The target is a protein of the lysozyme inhibitor LprI family from Gammaproteobacteria, possibly one domain of the full sequence. Lysozyme, the enzyme such inhibitors are named for, attacks bacterial cell walls.

Target sequence: MKNLAFVFLMFTLSSVCCAEPYLYEDGAYKFKAENIDECYGLGTSSPILGVCQKYFRNLAKNKLDTSYNNLLSKLTRDKSELIAAQLKWEEFSNLQCQFEAKASEANSKPSKVYFEINNICMDNLRVVRAGYLDSIDTGCAGCVQ

The site combines several surfaces. Strand residues Tyr24, Tyr29 and Phe31 join Pro47, Ile48 and Val51 of a nearby helix in a greasy patch, with the acidic Asp26 at its side. Lys54, Arg57 and Lys61 continue along that helix. Elsewhere lie a loop with Lys109 and Pro110, a helix carrying Lys112, Phe115, Asn119 and Arg126, and another with Glu91, Asn94, Leu95 and Gln98. Much of the site is positively charged.

The binder is an 82-residue miniprotein: a loop-like N-terminal segment followed by two helices.

Starting binder: DGYNGVSENMSKEERIETLEILIEILIDDIEEAEEILKNLQEKYEKEGTEQVEGEIRFTKAYINILEEYLERAIEMLEEVKK

Here is the predicted structure of the unmutated complex.
């Protein structure tokens, strides 16, 4: 997994909301995408599409890991309840995304499209779950402990 | 963590079949990327530019990533078969 770090090191100190790092940059060879849909505009079956999709998959995974670990670190009494809820969420998400991806199976077997739909579904569910976890209040008498 | 689409809720047989298909897909993707690389190398011999040179390096890095994924999928298949 050694090459994923390339894309994030181009962030500058003088950046404002309009400074957009390249998703990939190696001298004159570089490209951008703001979201997964823009990946398809870069190319449909090229290494560029594969790298672009992997980038957003990693973003979704990192967003969820960050939100989950941040909430977990704030809890004293209720850590085990959050851990259990997240395990059940993982079970749910796997079943949901397999359900969505099965529609693409040829002859009842997984295909390249099966894995692609599964990945997109999981990435969407990860972003939604992360947002929900971020919304949970802490630090008050009626909040989770 | 594993690959999306291969998870604990699946039977041993389902996991094996899914991993075998994933491995076939990865092999096909590597072969396609190697053909792309060959075409870029031929283009570089005709019209060597910084852009084409960068595309070559990128394509090699992509092949390395796919080879790592393939190795991981094979490891997972071996573990499931135990």
């Amino acid at each position: 997994m050694k090459n994923l770090a390339f894309v994030f090191l181009m962030f500058t100190l003088s950046s404002v909301c309009c400074a957009e790092p390249y998703l990939y940059e190696d001298g004159a060879y570089k490209f951008k995408a703001e979201n997964i849909d823009e990946c398809y505009g870069l190319g449909t079956s090229s290494p560029i599409l594969g790298v672009c999709q992997k980038y957003f998959r990693n973003l979704a995974k990192n967003k969820l890991d960050t939100s989950y670990n941040n909430l977990l670190s704030k809890l004293t009494r209720d850590k085990s309840e959050l851990i259990a809820a997240q395990l059940k969420w993982e079970e749910f998400s796997n079943l949901q995304c397999q359900f969505e991806a099965k529609a693409s199976e040829a002859n009842s077997k997984p295909s390249k499209v099966y894995f692609e739909i599964n990945n997109i579904c999981m990435d969407n569910l990860r972003v939604v779950r992360a947002g929900y976890l971020d919304s949970i209040d802490t630090g008050c008498a009626g909040c989770v402990q | 963590d594993g690959y999306n689409g291969v998870s604990e809720n699946m039977s041993k047989e389902e996991r094996i079949e899914t991993l075998e298909i994933l491995i076939e897909i990865l092999i096909d993707d590597i072969e396609e990327a190697e053909e792309i690389l060959k075409n870029l190398q031929e283009k570089y011999e005709k019209e060597g530019t910084e852009q084409v040179e960068g595309e070559i390096r990128f394509t090699k890095a992509y092949i390395n990533i796919l080879e790592e994924y393939l190795e991981r999928a094979i490891e997972m298949l071996e573990e499931v078969k135990k």

The structures here are predicted, and every verdict on binding is computed from them; nothing has been measured.

The first candidate carries A61N and Y62F, both on the second helix. Ala61 has no lasting contact with the target, while Tyr62 rests against the target's Pro47. This candidate ranks level with the starting design, which remains the current lead. Phe62 keeps Pro47 and adds Gly50 and Val51, whereas Asn61 still reaches nothing. The ring probably matters more here than its hydroxyl, since removing the latter costs little.

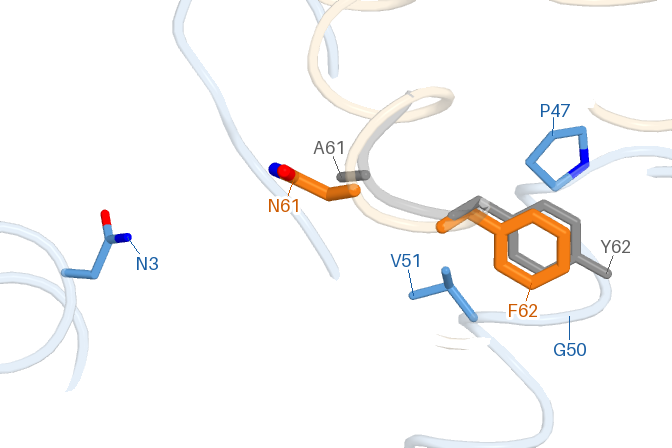
Close-up of Y62F and A61N, with the old side chains gray, the new ones orange, and the target's Asn3, Pro47, Gly50 and Val51 blue. Only one of the repeated predictions is pictured each time, with dashes for its possible hydrogen bonds; the text counts only contacts that most of the models share.

Next come E32H on the first helix and M76R on the second. Neither Glu32 nor Met76 has a lasting contact with the target. The pair ranks higher and becomes the current lead. His32 only grazes the target's Ser46, and Arg76 touches nothing steadily, so the contacts do not explain the gain, nor can it be assigned to either mutation.

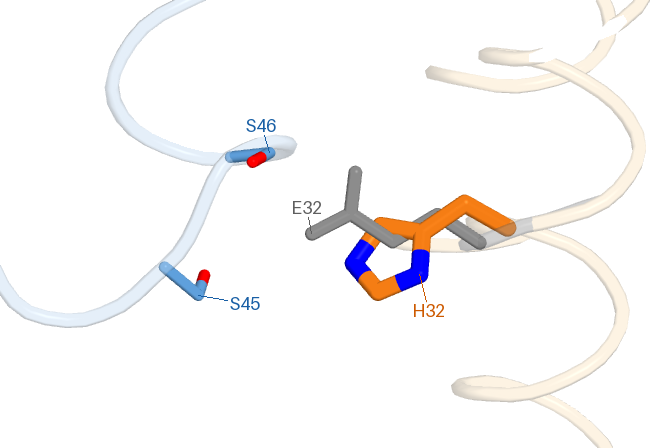
Close-up of E32H beside the target's Ser45 and Ser46.

The following candidate combines E17W, on the first helix, with E50I, at the start of the second. Glu17 lies near the target's Lys109, and Glu50 near Ala28. Computed binding is essentially unchanged, and the lead stays. Trp17 settles against Lys109 and Pro110, but the binder's Ile21 gives up its own contact with Lys109; Ile50 merely brushes Asp26. The new aromatic surface may simply replace contact that was already there.

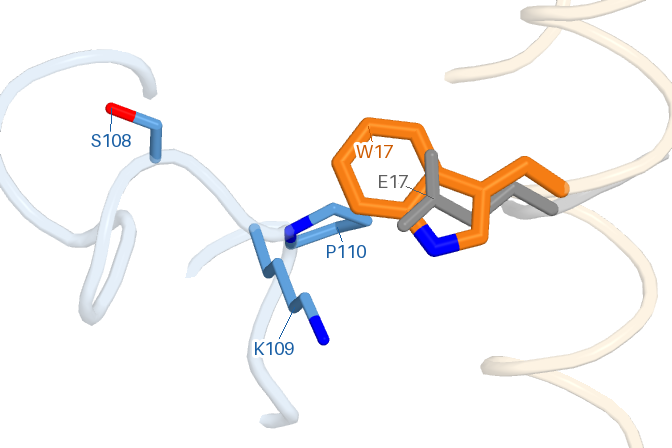
Close-up of E17W with the target's Ser108, Lys109 and Pro110.

L22T and A61L come next. Leu22, on the first helix, sits against the target's Phe115; Ala61 is still idle. The modelled interaction gets stronger, and this candidate takes over as the current lead. Thr22 stays on Phe115, and Leu61 now comes close to Tyr24. Extra nonpolar surface near that tyrosine may help, though the two mutations were not separated.

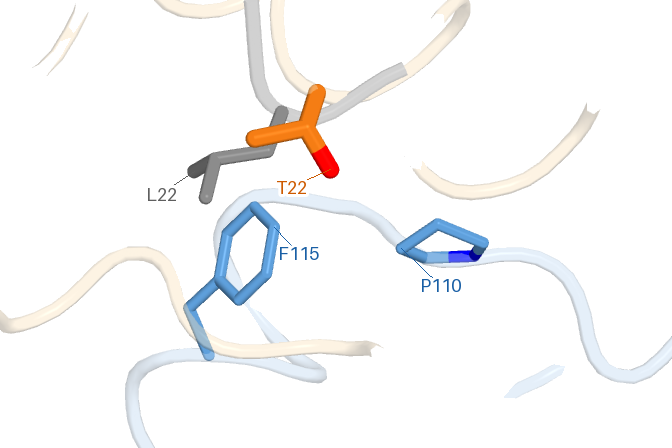
Close-up of L22T with the target's Pro110 and Phe115.

R57N and Y69M both alter the second helix. The binder's Arg57 forms a salt bridge with the target's Asp26, and Tyr69 hydrogen-bonds to the target's Arg57. The candidate ranks far lower and is dropped. Asn57 keeps a hydrogen bond to Asp26, but without a positive charge, and Met69 touches nothing steadily. Losing polar or charged pairing at both positions is a plausible cause.

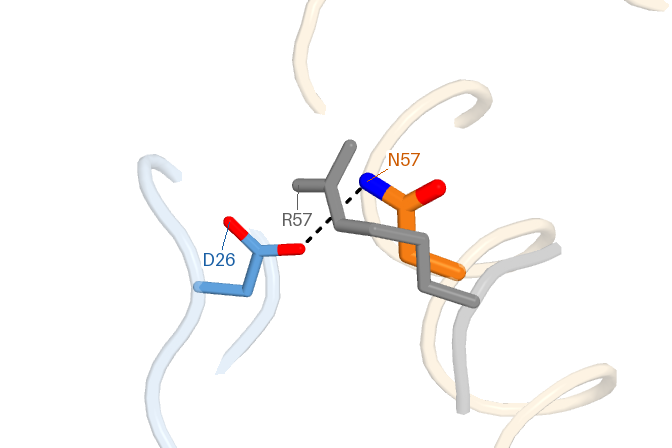
Close-up of R57N facing the target's Asp26.

Now I27E on the first helix is paired with F58L on the second. Ile27 has no lasting contact, but Phe58 fills the greasy patch, touching the target's Tyr24, Tyr29, Phe31, Pro47, Ile48 and Val51. Computed binding is about the same, so the lead stands. Leu58 reaches all six of those residues, and Glu27 remains uninvolved. The patch seems to accept a branched aliphatic side chain as readily as an aromatic one.

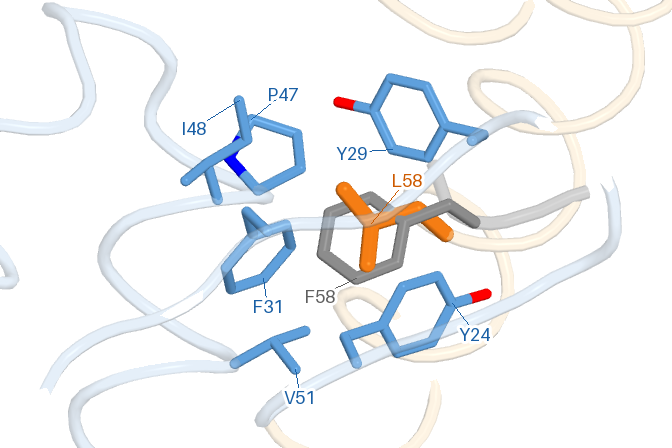
Close-up of F58L among the target's Tyr24, Tyr29, Phe31, Pro47, Ile48 and Val51.

E8L, in the N-terminal segment, is joined by Y69W. Glu8 has no steady partner, while Tyr69 again hydrogen-bonds to the target's Arg57. In silico, the candidate underperforms the lead by a wide margin and is set aside. Trp69 lies on Lys54 without the hydrogen bond to Arg57, and Leu8 finds no contact. A bulky, mostly nonpolar ring may suit this basic stretch poorly, but E8L could share the blame.

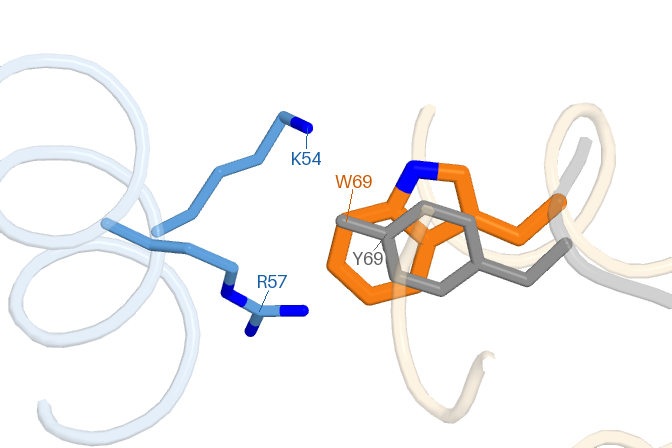
Close-up of Y69W with the target's Lys54 and Arg57.

Four mutations arrive together: G2A and S7Q in the N-terminal segment, G54N and E55H on the second helix. Gly2 makes a backbone hydrogen bond to the target's Asn119, Ser7 hydrogen-bonds to Gln98, Gly54 lies close to Asp26 and Tyr29, and Glu55 sits against Tyr29. The candidate is computed to be strongly unfavorable, and the lead is kept. The model no longer places this binder with confidence, so no new contacts can be read and no single mutation can be blamed.

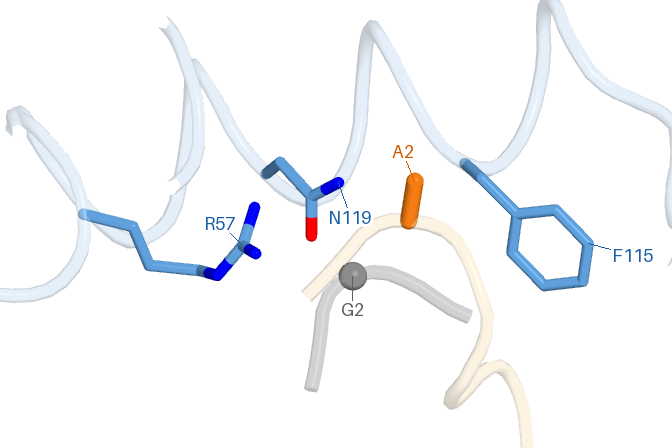
Close-up of G2A, laid onto the earlier design's pose, with the target's Arg57, Phe115 and Asn119.

Another foursome follows: G2E, E8K, G54L and F58M. The old residues have the roles already described: Gly2 bonds through its backbone to Asn119, Glu8 is free, Gly54 is near Asp26 and Tyr29, and Phe58 occupies the greasy patch. This candidate ranks lower, and the lead remains. Glu2 gains a salt bridge with the target's Lys61 and Leu54 rests on Tyr29, but the pose shifts and Met58 keeps only Tyr24 and Ile48. Poorer filling of the patch may contribute.

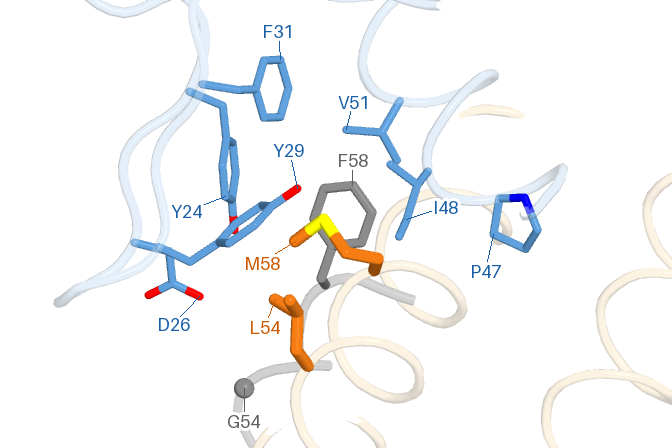
Close-up of F58M and G54L with the target's Tyr24, Asp26, Tyr29, Phe31, Pro47, Ile48 and Val51.

R57K and L61R return to the second helix. The binder's Arg57 is salt-bridged to the target's Asp26, and Leu61 lies near Tyr24. Computed binding goes down sharply; the lead is unchanged. Lys57 keeps the positive charge yet only skirts Asp26, while Arg61 still hovers by Tyr24. The weakened pairing with Asp26 is one likely factor, and a charge replacing a greasy side chain may be another.

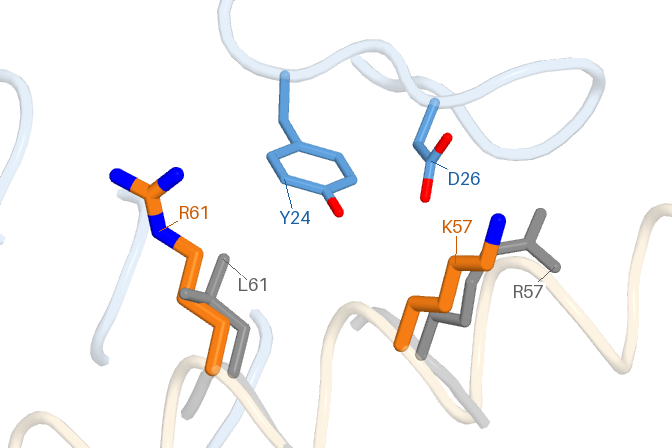
Close-up of R57K and L61R with the target's Tyr24 and Asp26.

The next candidate has G5L and N9Y in the N-terminal segment, T59I and Y62L on the second helix. Gly5 is close to the target's Tyr114 and Phe115, Asn9 rests on Leu95, Thr59 is near Pro47, and Tyr62 covers Ser46, Pro47, Gly50 and Val51. It ranks far lower and goes no further. Confidence in the pose is lost, leaving the cause unresolved among the four.

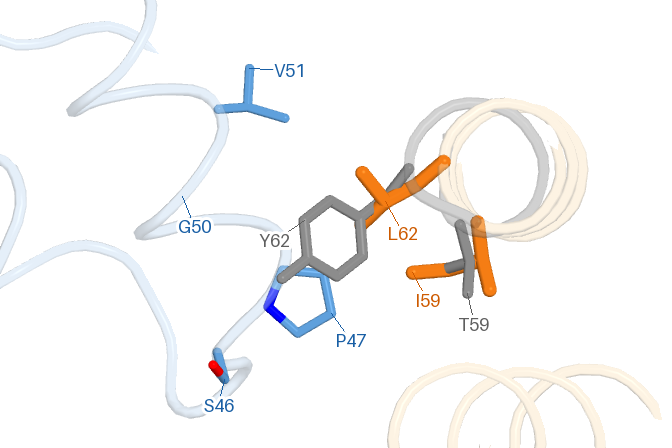
Close-up of Y62L and T59I with the target's Ser46, Pro47, Gly50 and Val51.

E17R, I21D and I36L change the first helix, E50Y the second. Glu17 is now salt-bridged to the target's Lys109, Ile21 sits on Lys109 and Pro110, Ile36 on Pro47, and Glu50 on Ala28. The modelled interaction gets weaker, and the lead holds. Arg17 and Tyr50 have no steady contact, while Asp21 and Leu36 keep their neighbors. Arg17 would face Lys109 with like charge, a probable part of the loss.

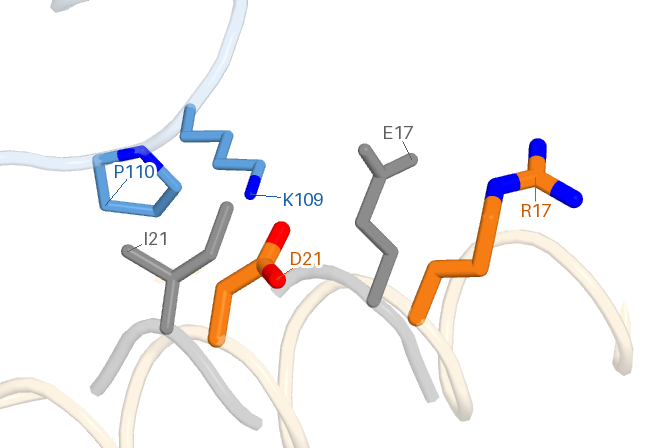
Close-up of I21D and E17R with the target's Lys109 and Pro110.

I21E is then tried with F58L, L61F and Y69D. In the lead, Ile21 touches Lys109 and Pro110, Phe58 fills the greasy patch, Leu61 approaches Tyr24, and Tyr69 hydrogen-bonds to the target's Arg57. The candidate scarcely moves in rank and does not displace the lead. Glu21 pairs with Lys109 and Asp69 with Lys54, Leu58 retains the whole patch, and Phe61 covers Tyr24 and Val51. The new acids suit their basic neighbors, which may offset what is lost.

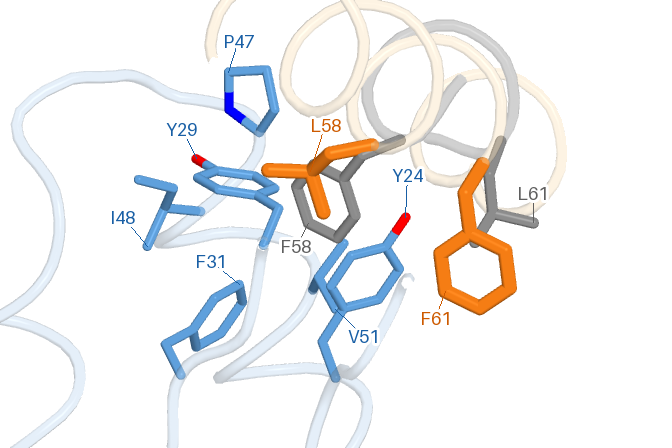
Close-up of F58L and L61F with the target's Tyr24, Tyr29, Phe31, Pro47, Ile48 and Val51.

T22F, I25S and I36W lie on the first helix, E55V on the second. Thr22 contacts the target's Phe115, Ile25 contacts Ser111 and Lys112, Ile36 contacts Pro47, and Glu55 contacts Tyr29. The set is computed to be highly unfavorable and is discarded. The binder again has no trustworthy placement; two larger aromatics may crowd the interface, but nothing here isolates them.

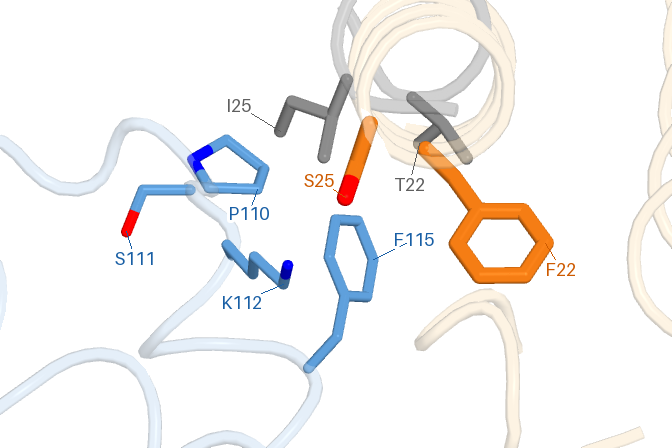
Close-up of T22F and I25S with the target's Pro110, Ser111, Lys112 and Phe115.

D1E, at the very start of the chain, accompanies Y69H. Asp1 lies near the target's Arg57, Lys61 and Asn119, and Tyr69 hydrogen-bonds to that same Arg57. Computed binding drops steeply, and the lead survives. Glu1 gains a salt bridge with Arg126 and rests on Lys61, while His69 only nears Lys54. The added salt bridge makes the size of the drop hard to explain from contacts.

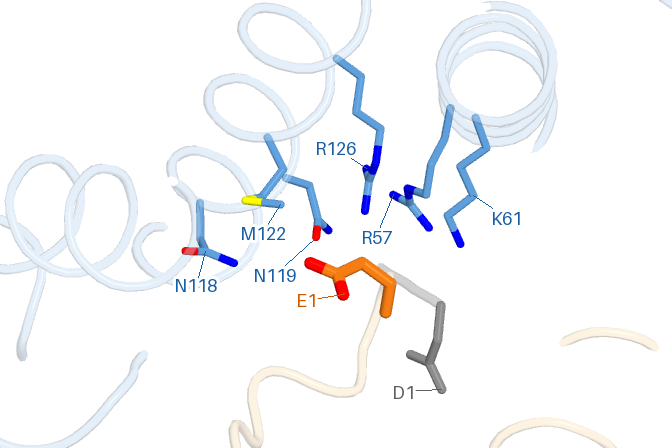
Close-up of D1E with the target's Arg57, Lys61, Asn118, Asn119, Met122 and Arg126.

The next candidate joins N4D, T22L, A33G and F58L. Asn4 makes a backbone hydrogen bond to the target's Asn118, Thr22 touches Phe115, Ala33 has no lasting contact, and Phe58 fills the greasy patch. It outperforms the lead in silico and replaces it. Leu22 stays on Phe115 and Leu58 holds the entire patch; Asp4 only nears Phe115 and Asn118, and Gly33 remains free. Nearby, Asp1 and Gly2 form backbone hydrogen bonds to Arg126 and Asn118. A resettled N-terminal segment may help, but the credit cannot be divided.

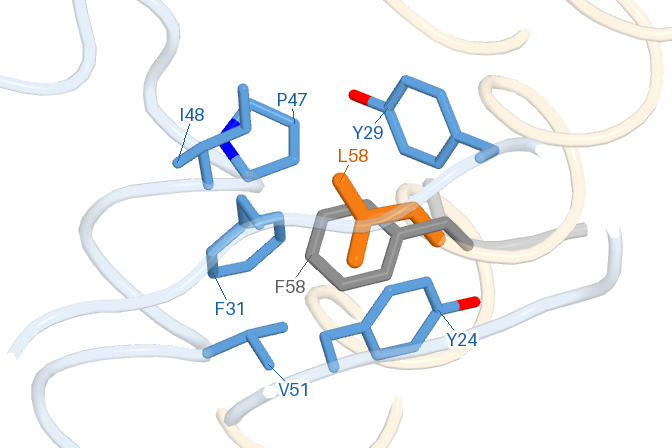
Close-up of F58L with the target's Tyr24, Tyr29, Phe31, Pro47, Ile48 and Val51.

This last candidate is the best of the run, predicted to be far better than the starting design. It differs from the start by N4D, E32H, A33G, F58L, A61L and M76R; position 22 is leucine again.

Final binder: DGYDGVSENMSKEERIETLEILIEILIDDIEHGEEILKNLQEKYEKEGTEQVEGEIRLTKLYINILEEYLERAIERLEEVKK

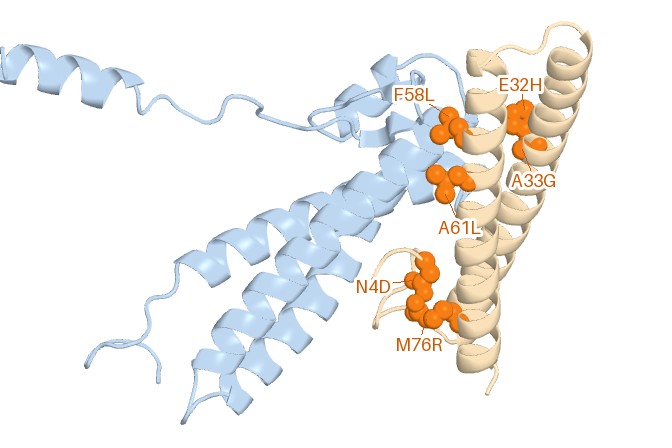
The whole final complex, target pale blue and binder pale orange, with the side chains that differ from the start as orange spheres.

What do the predictions favor against this target? At the center, binder position 58 should fill the patch around Tyr24, Phe31 and Pro47. Leucine does so as fully as phenylalanine, while methionine covers less and appeared in a weaker candidate. Beside it, position 61 suits a nonpolar side chain: leucine is in the best design and phenylalanine was tolerated, whereas arginine came with a steep loss. Position 62 works as tyrosine or phenylalanine.

Arginine at position 57 is the clearest polar choice, pairing with the target's Asp26. Asparagine and lysine both accompanied large drops, though never alone. Position 69, facing Lys54 and the target's Arg57, favors tyrosine and may accept aspartate; methionine, tryptophan and histidine all appeared in much weaker candidates.

On the first helix, an acid at position 17 suits Lys109, and arginine there is best avoided, although tryptophan was neutral in company. Isoleucine at 21 and 25 and leucine or threonine at 22 serve the surface around Pro110 and Phe115. Asp29 pairs with Lys112 but was never varied.

The N-terminal segment calls for restraint. Its small residues and backbone hydrogen bonds sit close to the target, and candidates altering Gly2 or Gly5 all fell, always alongside other mutations. Gly54 and Glu55 warrant similar caution. Overall, the predictions favor a compact greasy center, acids facing the many basic residues, and an arginine kept for Asp26. They advise against extra positive charge near the lysines and against several bulky replacements at once.